A glutamate juts from a loop of the bacterial protein ElaA, and the nanobody in this run meets it with both CDR1 and CDR2. Nearby, CDR3 lies across a patch of tyrosines and polar side chains.

The target, ElaA: MPAWICKPHAELTPAELYAILRLRSEVFVVEQNCVFLDMDGKDLLGQTEHLMAWQDGALLAYSRLLEPALNDGQAVIGRVITAPAARGTGLGHELMRRAKAEVARLWPGQPVYLGAQARLKGYYGGHGFVPVTEEYIEDGIPHVGMLLQEAA

The starting nanobody: QVQLVESGGGLVQAGASLRLSCAASGSIDTSRLNGMGWYRQAPGKQRELVAAIGSKSGSTNYADSVKGRFTISRDRAKNMVYLQMNSLKPEDTAVYYCNFIFISRRRPSFSWGQGTQVTVSS

Here is the predicted structure of the unmutated complex.
């Protein structure tokens, strides 16, 4: 059973930060074969929160939660990852449920935004997100902006 | 910075109609304008999406609570977005906000209006 932790960036240990960044590099850059600057200056800024699932010393799931003040008035759920070894176990759905719950706790009443890869629009739709933008290219990959319509 | 101003709110009886308008001022890079929408927030409640429209395609999404009663539209030439609200109910009472969503290099940016009050009496 994974241990779920959501921490403000200031409470991260160096080991936790390294694990987060290593997992993001593995999935977004290496696995997805997408060269981009993933460390965008927001990981250690303001009230940024890091949602993590740990089991046996391994980071199995992760999302970054950004405060509305940094994002034009909406909270942002981003950097949504399930580690390769944990895929197909339902952990990705649990991550999304927990991410929505955490942003509602941290920034109640605020809109919640997610920039989805277009191929995952249906997946995030199942979690209550609806498209609010046209498709656009971000780092060579089609994306669509989505806002949370339904809370749990 | 883009400034958005909502208008058309007011106090009306249940069953009435209102039309909200949202005008953008300031420098607008229309090539980056990607989405427009209306949101509402009643006191003590979460701000919720009412309707969204793609700036280019005109594709729309509506909250279930307003489907069939509200219609979002836009005027691309004037950078305006509208919300036609028919068959108004007391539960539609809220401050209504518009937003414009621009796609910049790596992520969207958002501009929000200051809001216009809609009050529906029984």
């Amino acid at each position: 059973m994974p241990a779920w932790i959501c921490k403000p960036h200031a409470e991260l240990t160096p080991a936790e930060l390294y694990a987060i960044l290593r997992l993001r590099s593995e999935v977004f850059v290496v696995e997805q074969n997408c060269v981009f600057l993933d460390m965008d200056g927001k990981d250690l800024l303001g009230q940024t929160e890091h949602l993590m699932a740990w089991q046996d010393g391994a980071l199995l799931a992760y999302s970054r939660l950004l405060e509305p003040a940094l994002n034009d008035g909406q909270a942002v759920i981003g950097r949504v990852i399930t580690a390769p070894a944990a895929r197909g176990t339902g952990l990705g759905h649990e991550l999304m449920r927990r991410a929505k719950a955490e942003v509602a706790r941290l920034w109640p009443g605020q809109p919640v935004y997610l920039g989805a890869q277009a191929r995952l629009k249906g997946y995030y739709g199942g979690h209550g997100f609806v498209p609010v933008t046209e498709e656009y290219i971000e780092d060579g990959i089609p994306h669509v902006g989505m806002l949370l319509q339904e809370a749990a | 910075q883009v400034q958005l101003v909502e208008s058309g709110g007011g106090l009306v009886q249940a069953g009435a109609s209102l039309r909200l308008s949202c005008a953008a001022s300031g420098s607008i890079d229309t090539s980056r304008l990607n989405g427009m929408g209306w949101y509402r927030q009643a006191p003590g409640k979460q701000r919720e999406l009412v309707a969204a429209i793609g700036s280019k395609s005109g594709s729309t999404n509506y909250a279930d609570s307003v489907k069939g009663r509200f219609t979002i539209s836009r005027d691309r030439a004037k950078n305006m977005v509208y919300l036609q609200m028919n068959s108004l109910k007391p539960e539609d009472t809220a401050v209504y906000y518009c937003n414009f969503i621009f796609i910049s290099r790596r992520r969207p940016s958002f501009s929000w209006g200051q809001g216009t009050q809609v009050t529906v009496s029984s």

Residues are numbered sequentially along each chain, with no antibody scheme. Nothing here is measured in a lab: structures and outcomes alike are computed. Each step mutates the nanobody and is compared with the incumbent, the best design so far.

What do S109P and F110V do in CDR3? Ser109 grazes the target's Asp72, while Phe110 rests against Asp72, Gln74 and Tyr113 and hydrogen-bonds to Asp72 through its backbone. Predicted binding is greatly reduced, and the variant cannot be placed reliably. Proline may distort the loop, and valine may be too short to replace the ring.

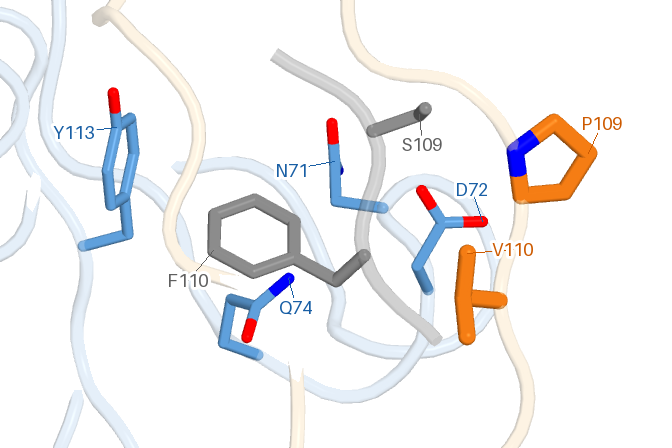
F110V and S109P, laid onto the earlier pose near Asp72, Gln74 and Tyr113, with old side chains gray, new ones orange and target residues blue. The close-ups each come from a single predicted structure, whose polar contacts are dashed; the description keeps to bonds found in a majority of the models.

How about I103L with F110E? Ile103, also in CDR3, leans on the target's Tyr136. The pair comes out far behind in the prediction, again with no trustworthy pose. Isoleucine to leucine is a mild swap, so suspicion falls on the glutamate, which would bring negative charge close to the target's Asp72.

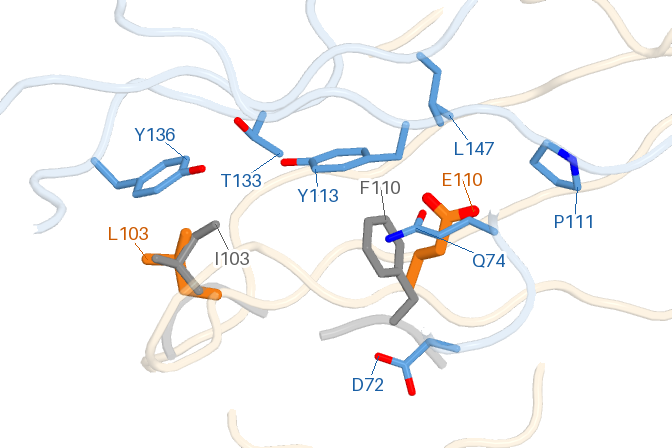
F110E and I103L with the target's Asp72, Gln74, Tyr113 and Tyr136.

What happens with two glutamines, N34Q and F110Q? Asn34 in CDR1 touches the target's Thr133 and Glu134, the loop glutamate, and hydrogen-bonds to the latter's backbone. Predicted binding is much weaker. Gln34 reaches ElaA's Tyr136 and bonds backbone to backbone with Glu134. Gln110 hydrogen-bonds to the target's Gln74 but loses Tyr113, and the new bond may be poor payment for that aromatic contact.

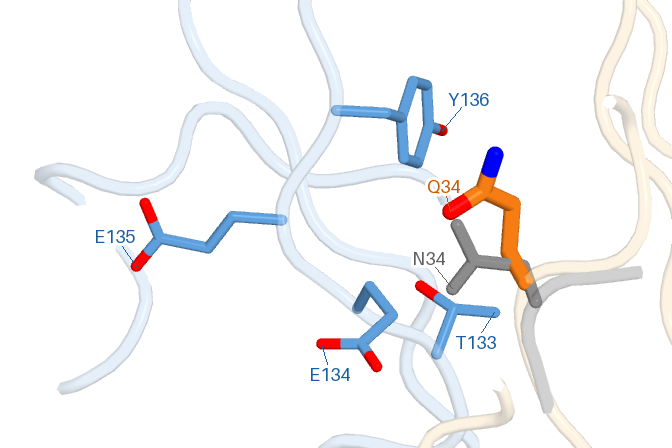
N34Q beside the target's Thr133, Glu134 and Tyr136.

Where do S55A and F110L lead? Ser55 in CDR2 only brushes the target's Glu134, and Phe110 still has its three-sided seat. This variant is predicted to bind more weakly. Ala55 gains a backbone hydrogen bond to Glu134, but Leu110 keeps only Gln74, suggesting that a nonpolar side chain also needs the right shape.

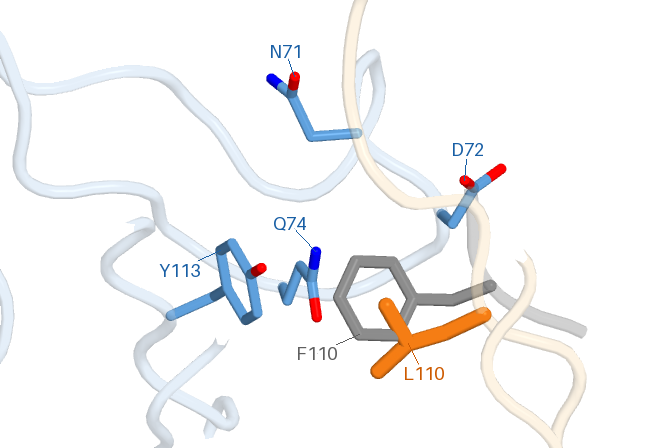
F110L near the target's Asp72, Gln74 and Tyr113.

What of R107W with F110I? Arg107 in CDR3 sits near the target's Lys42, positive charge beside positive charge. The combination is computed to be unfavorable. Trp107 removes that repulsion and lies against Lys42, while Ile110 keeps Gln74, Tyr113 and the backbone bond but no longer nestles against Asp72. The lost ring may outweigh any electrostatic relief.

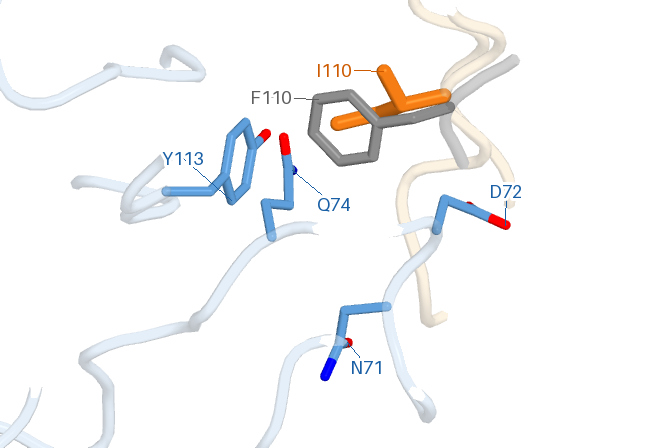
F110I near the target's Asp72, Gln74 and Tyr113.

How does CDR3 take two new rings, I101F and R106Y? Ile101 covers the target's Val132 and Thr133, and Arg106 skims Leu37 and Glu138. Predicted binding is reduced. Phe101 trades Val132 for ElaA's Tyr113, Tyr106 finds no lasting partner, and the framework's Gln46 slips off the target's Gly109. The extra bulk may nudge the nanobody out of place.

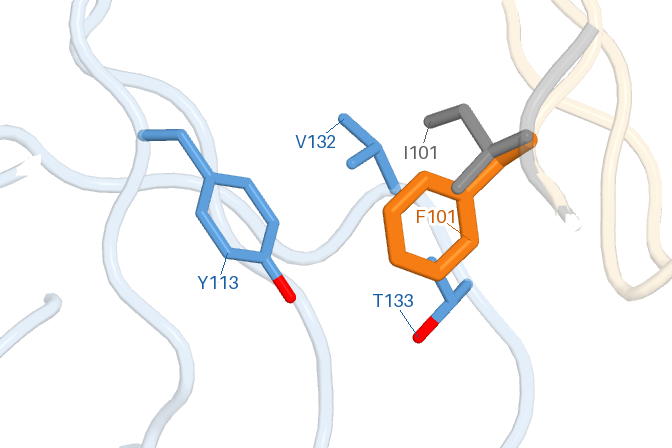
I101F among the target's Tyr113, Val132 and Thr133.

And S55N with F110R? These replace the serine at the edge of ElaA's Glu134 and the ring beside its Asp72, Gln74 and Tyr113. The design falls behind in the prediction. Asn55 makes a backbone bond to Glu134, and Arg110 hydrogen-bonds to Gln74 and touches Tyr113, yet forms no salt bridge with Asp72. The nanobody's Gln46 and Ala52 also lose their contacts, hinting at a poorer overall fit.

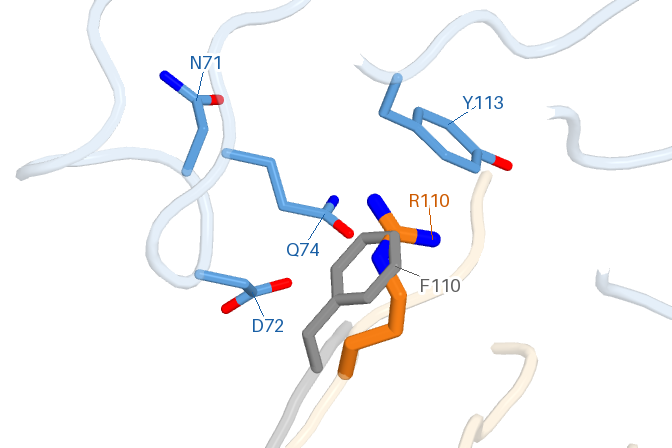
F110R near the target's Asp72, Gln74 and Tyr113.

What comes of two smaller side chains, I103V and R106G? Ile103 touches the target's Tyr136, while Arg106 has only glancing contacts. The variant is predicted to bind more tightly and becomes the incumbent, carrying both mutations forward. Val103 keeps Tyr136, and Gly106 hovers near ElaA's Tyr136 to Glu138. The nanobody's Pro108 gains Tyr136, Phe110 takes over Val132 from Ala52, and Arg107 moves away from Lys42. Glycine may let the loop settle, though the credit cannot be divided.

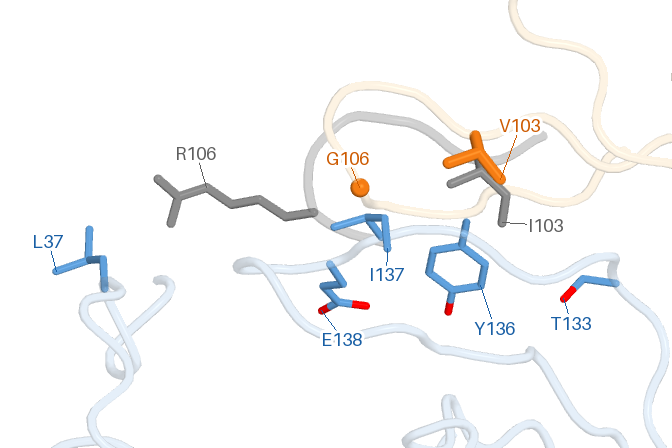
R106G and I103V with the target's Leu37, Tyr136, Ile137 and Glu138.

How do G106H and P108E fare? Gly106 lies lightly along the target, and Pro108 contacts its Tyr113 and Tyr136. Predicted binding is far weaker, with no dependable pose. Glycine and proline both shape loops, so replacing them may undo the turn, and glutamate is probably a poor partner for those tyrosine rings.

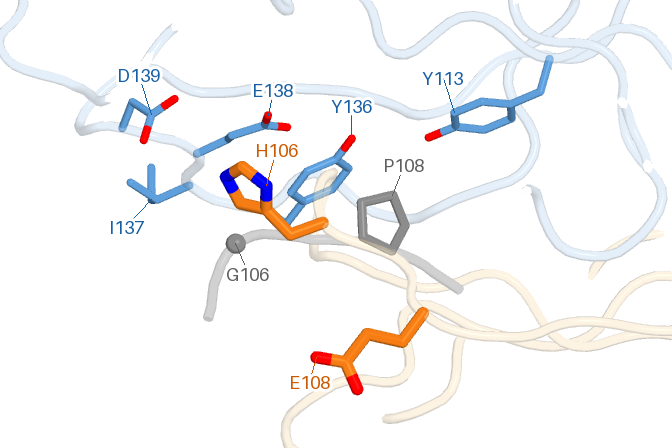
P108E and G106H, laid onto the earlier pose near the target's Tyr113, Tyr136 and Glu138.

What follows from S109N and F110L? Ser109 grazes the target's Asp72, and Phe110 now reaches Val132 as well as its original partners. The pair is computed to be highly unfavorable. Asn109 adds nothing, and Leu110 retains just Gln74 and the backbone bond. The nanobody's Pro108 and Arg47 lose contacts too, so the disturbance seems to spread.

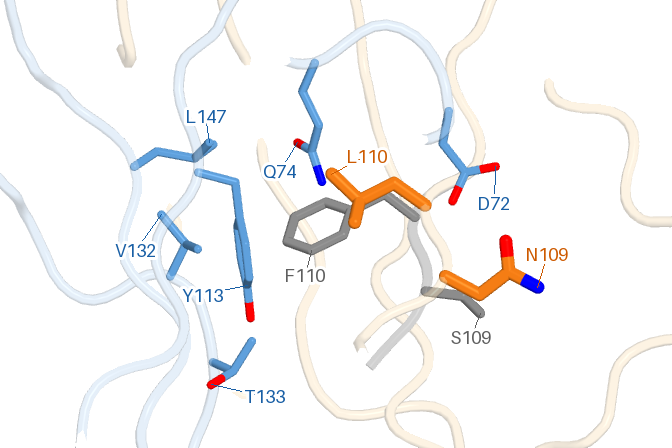
F110L and S109N with the target's Asp72, Gln74, Tyr113 and Val132.

What about R107A with F110W? In this incumbent, Arg107 forms salt bridges with the target's Glu138 and Asp139, while Phe110 spans Asp72 to Val132. Predicted binding is reduced. Trp110 keeps most of the old contacts and swaps Val132 for ElaA's Leu147. Ala107 gives up the salt bridges, though the nanobody's Arg105 picks up Asp139. Either the lost charge or the larger ring could be responsible.

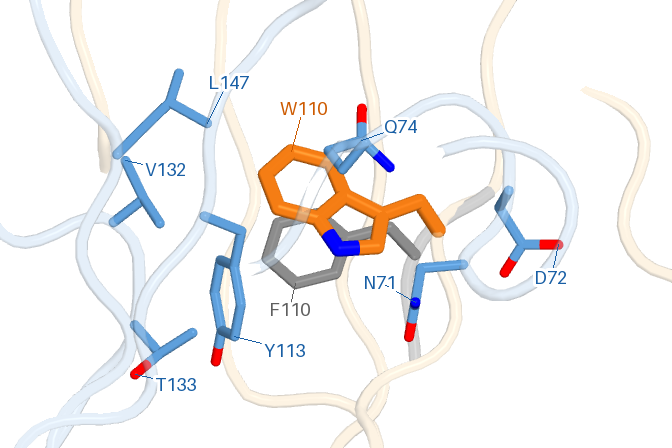
F110W among the target's Asp72, Gln74, Tyr113, Val132 and Leu147.

How do N61S and F110M compare? Asn61 in CDR2 hydrogen-bonds to the backbone of the target's Pro131, and Phe110 is as before. The variant is predicted to bind more weakly. Ser61 seems too short to keep that bond. Met110 reaches ElaA's Gln74, Tyr113 and Leu147, but its flexible chain no longer lies against Asp72 or Val132.

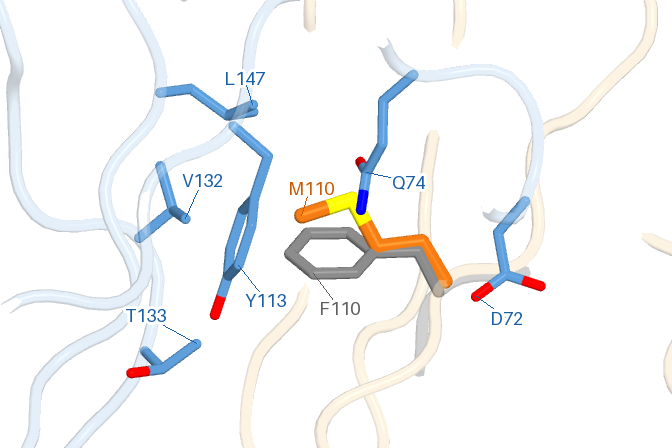
F110M near the target's Gln74, Tyr113 and Leu147.

What do two leucines, N34L and G54L, bring? Asn34 contacts the target's Thr133 and Glu134, while Gly54 in CDR2 scarcely meets Glu134. Predicted binding is improved, and both mutations enter the new incumbent. Leu34 touches Thr133 and Tyr136 and bonds backbone to backbone with Glu134. Leu54 covers Val132, Thr133 and Glu134, plausibly filling space that glycine left empty. The nanobody's Arg47 gains a backbone bond to Gly109, although its Leu49 and Val103 lose contacts. Neither leucine is tested alone.

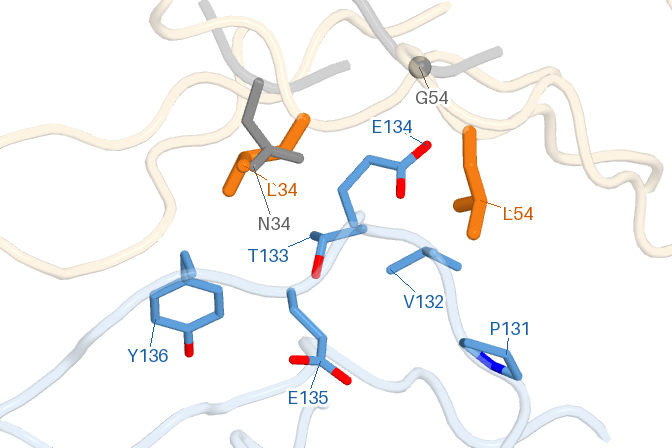
N34L and G54L along the target's Val132, Thr133, Glu134 and Tyr136.

What difference do S59D and R107K make? Ser59 in CDR2 has no steady partner, and Arg107 now lies against the target's Glu138, near Lys42. Predicted binding is essentially unchanged, so the incumbent stays. Asp59 remains out of contact and Lys107 forms a salt bridge with Glu138, suggesting that either positive residue serves.

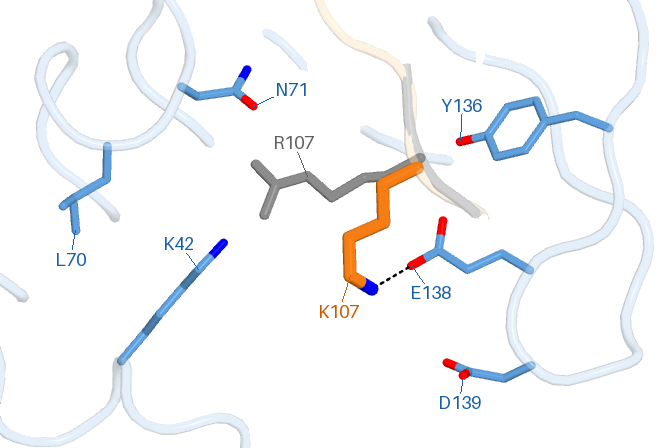
R107K near the target's Lys42, Glu138 and Asp139.

And if R107K comes with I28F? Ile28 in CDR1 makes no lasting contact, and Arg107 still touches the target's Glu138. The prediction is about level, and neither mutation is kept. Phe28 stays clear of ElaA while Lys107 again pairs with Glu138, reinforcing the impression that lysine and arginine are interchangeable here.

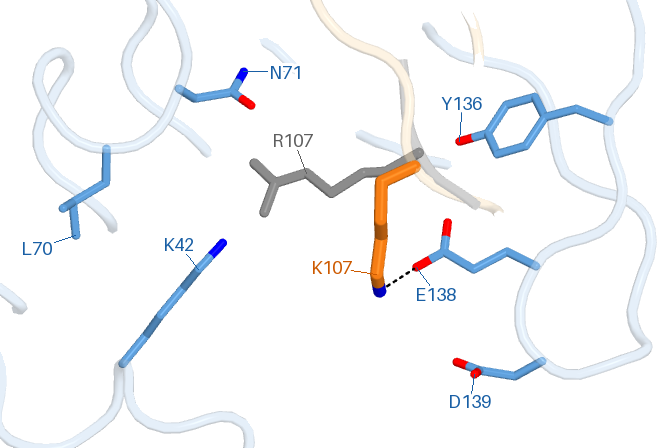
R107K with the target's Lys42, Tyr136 and Glu138.

What is the effect of L34Y with S57N? Leu34 sits against the target's Thr133 and Tyr136, and Ser57 in CDR2 hydrogen-bonds to Glu134 through both backbone and side chain. The pair comes out behind in the prediction. Tyr34 keeps leucine's contacts and adds Glu134, but Asn57 retains only the backbone bond. Losing serine's hydroxyl is a plausible cost, as is tyrosine's bulk.

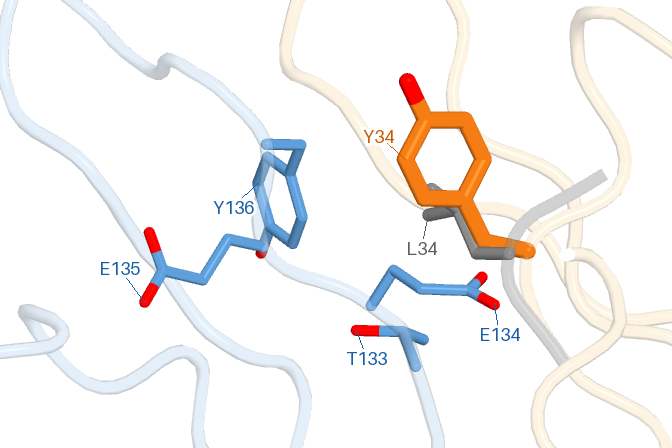
L34Y beside the target's Thr133, Glu134 and Tyr136.

And L34Y with G106K? Leu34 has the same partners, and Gly106 skims the target's Tyr136 to Glu138. Predicted binding is much weaker. Tyr34 sits as before, Lys106 merely brushes Glu138, and the nanobody's Ser55 loses its backbone bond to Glu134. The contacts do not explain so large a drop, but the loop may need glycine's freedom.

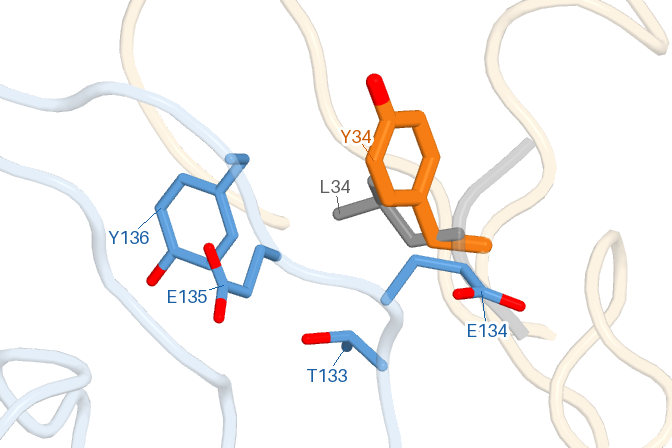
L34Y along the target's Thr133 to Tyr136.

The best design carries N34L, G54L, I103V and R106G. It comes out far ahead of the start in the prediction, with a confidently modelled interface.

Its sequence: QVQLVESGGGLVQAGASLRLSCAASGSIDTSRLLGMGWYRQAPGKQRELVAAILSKSGSTNYADSVKGRFTISRDRAKNMVYLQMNSLKPEDTAVYYCNFIFVSRGRPSFSWGQGTQVTVSS

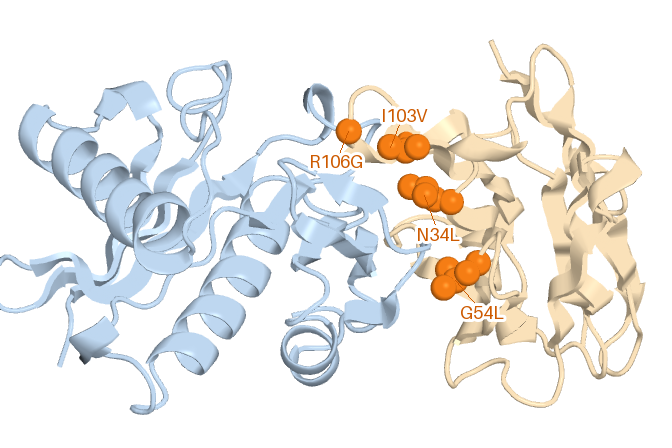
The final complex, with ElaA pale blue, the nanobody pale orange and the side chains that differ from the start as orange spheres.

So what does ElaA want? The predictions favor covering its Val132 to Tyr136 stretch with medium-sized nonpolar side chains: the nanobody's Leu34, Leu54 and Ile101. Around the target's Glu134 they favor hydrogen bonds, from the backbone of nanobody residues 34 and 55 to 57 and from Ser57's hydroxyl. Asn61 adds a bond to the target's Pro131, while framework residues Tyr39, Gln46, Arg47 and Trp112 support the rim.

In CDR3, the predictions favor Phe110 against the target's Asp72, Gln74 and Tyr113. Every variant replacing it falls behind, whether with an aliphatic, polar, charged or larger aromatic residue, though each carries a second mutation. They also favor a compact loop with Val103, Gly106 and Pro108, and arginine or lysine at 107 near the target's Glu138. On this evidence, avoid extra bulk at nanobody positions 34, 101 and 106, acids at 108 and 110, and proline at 109.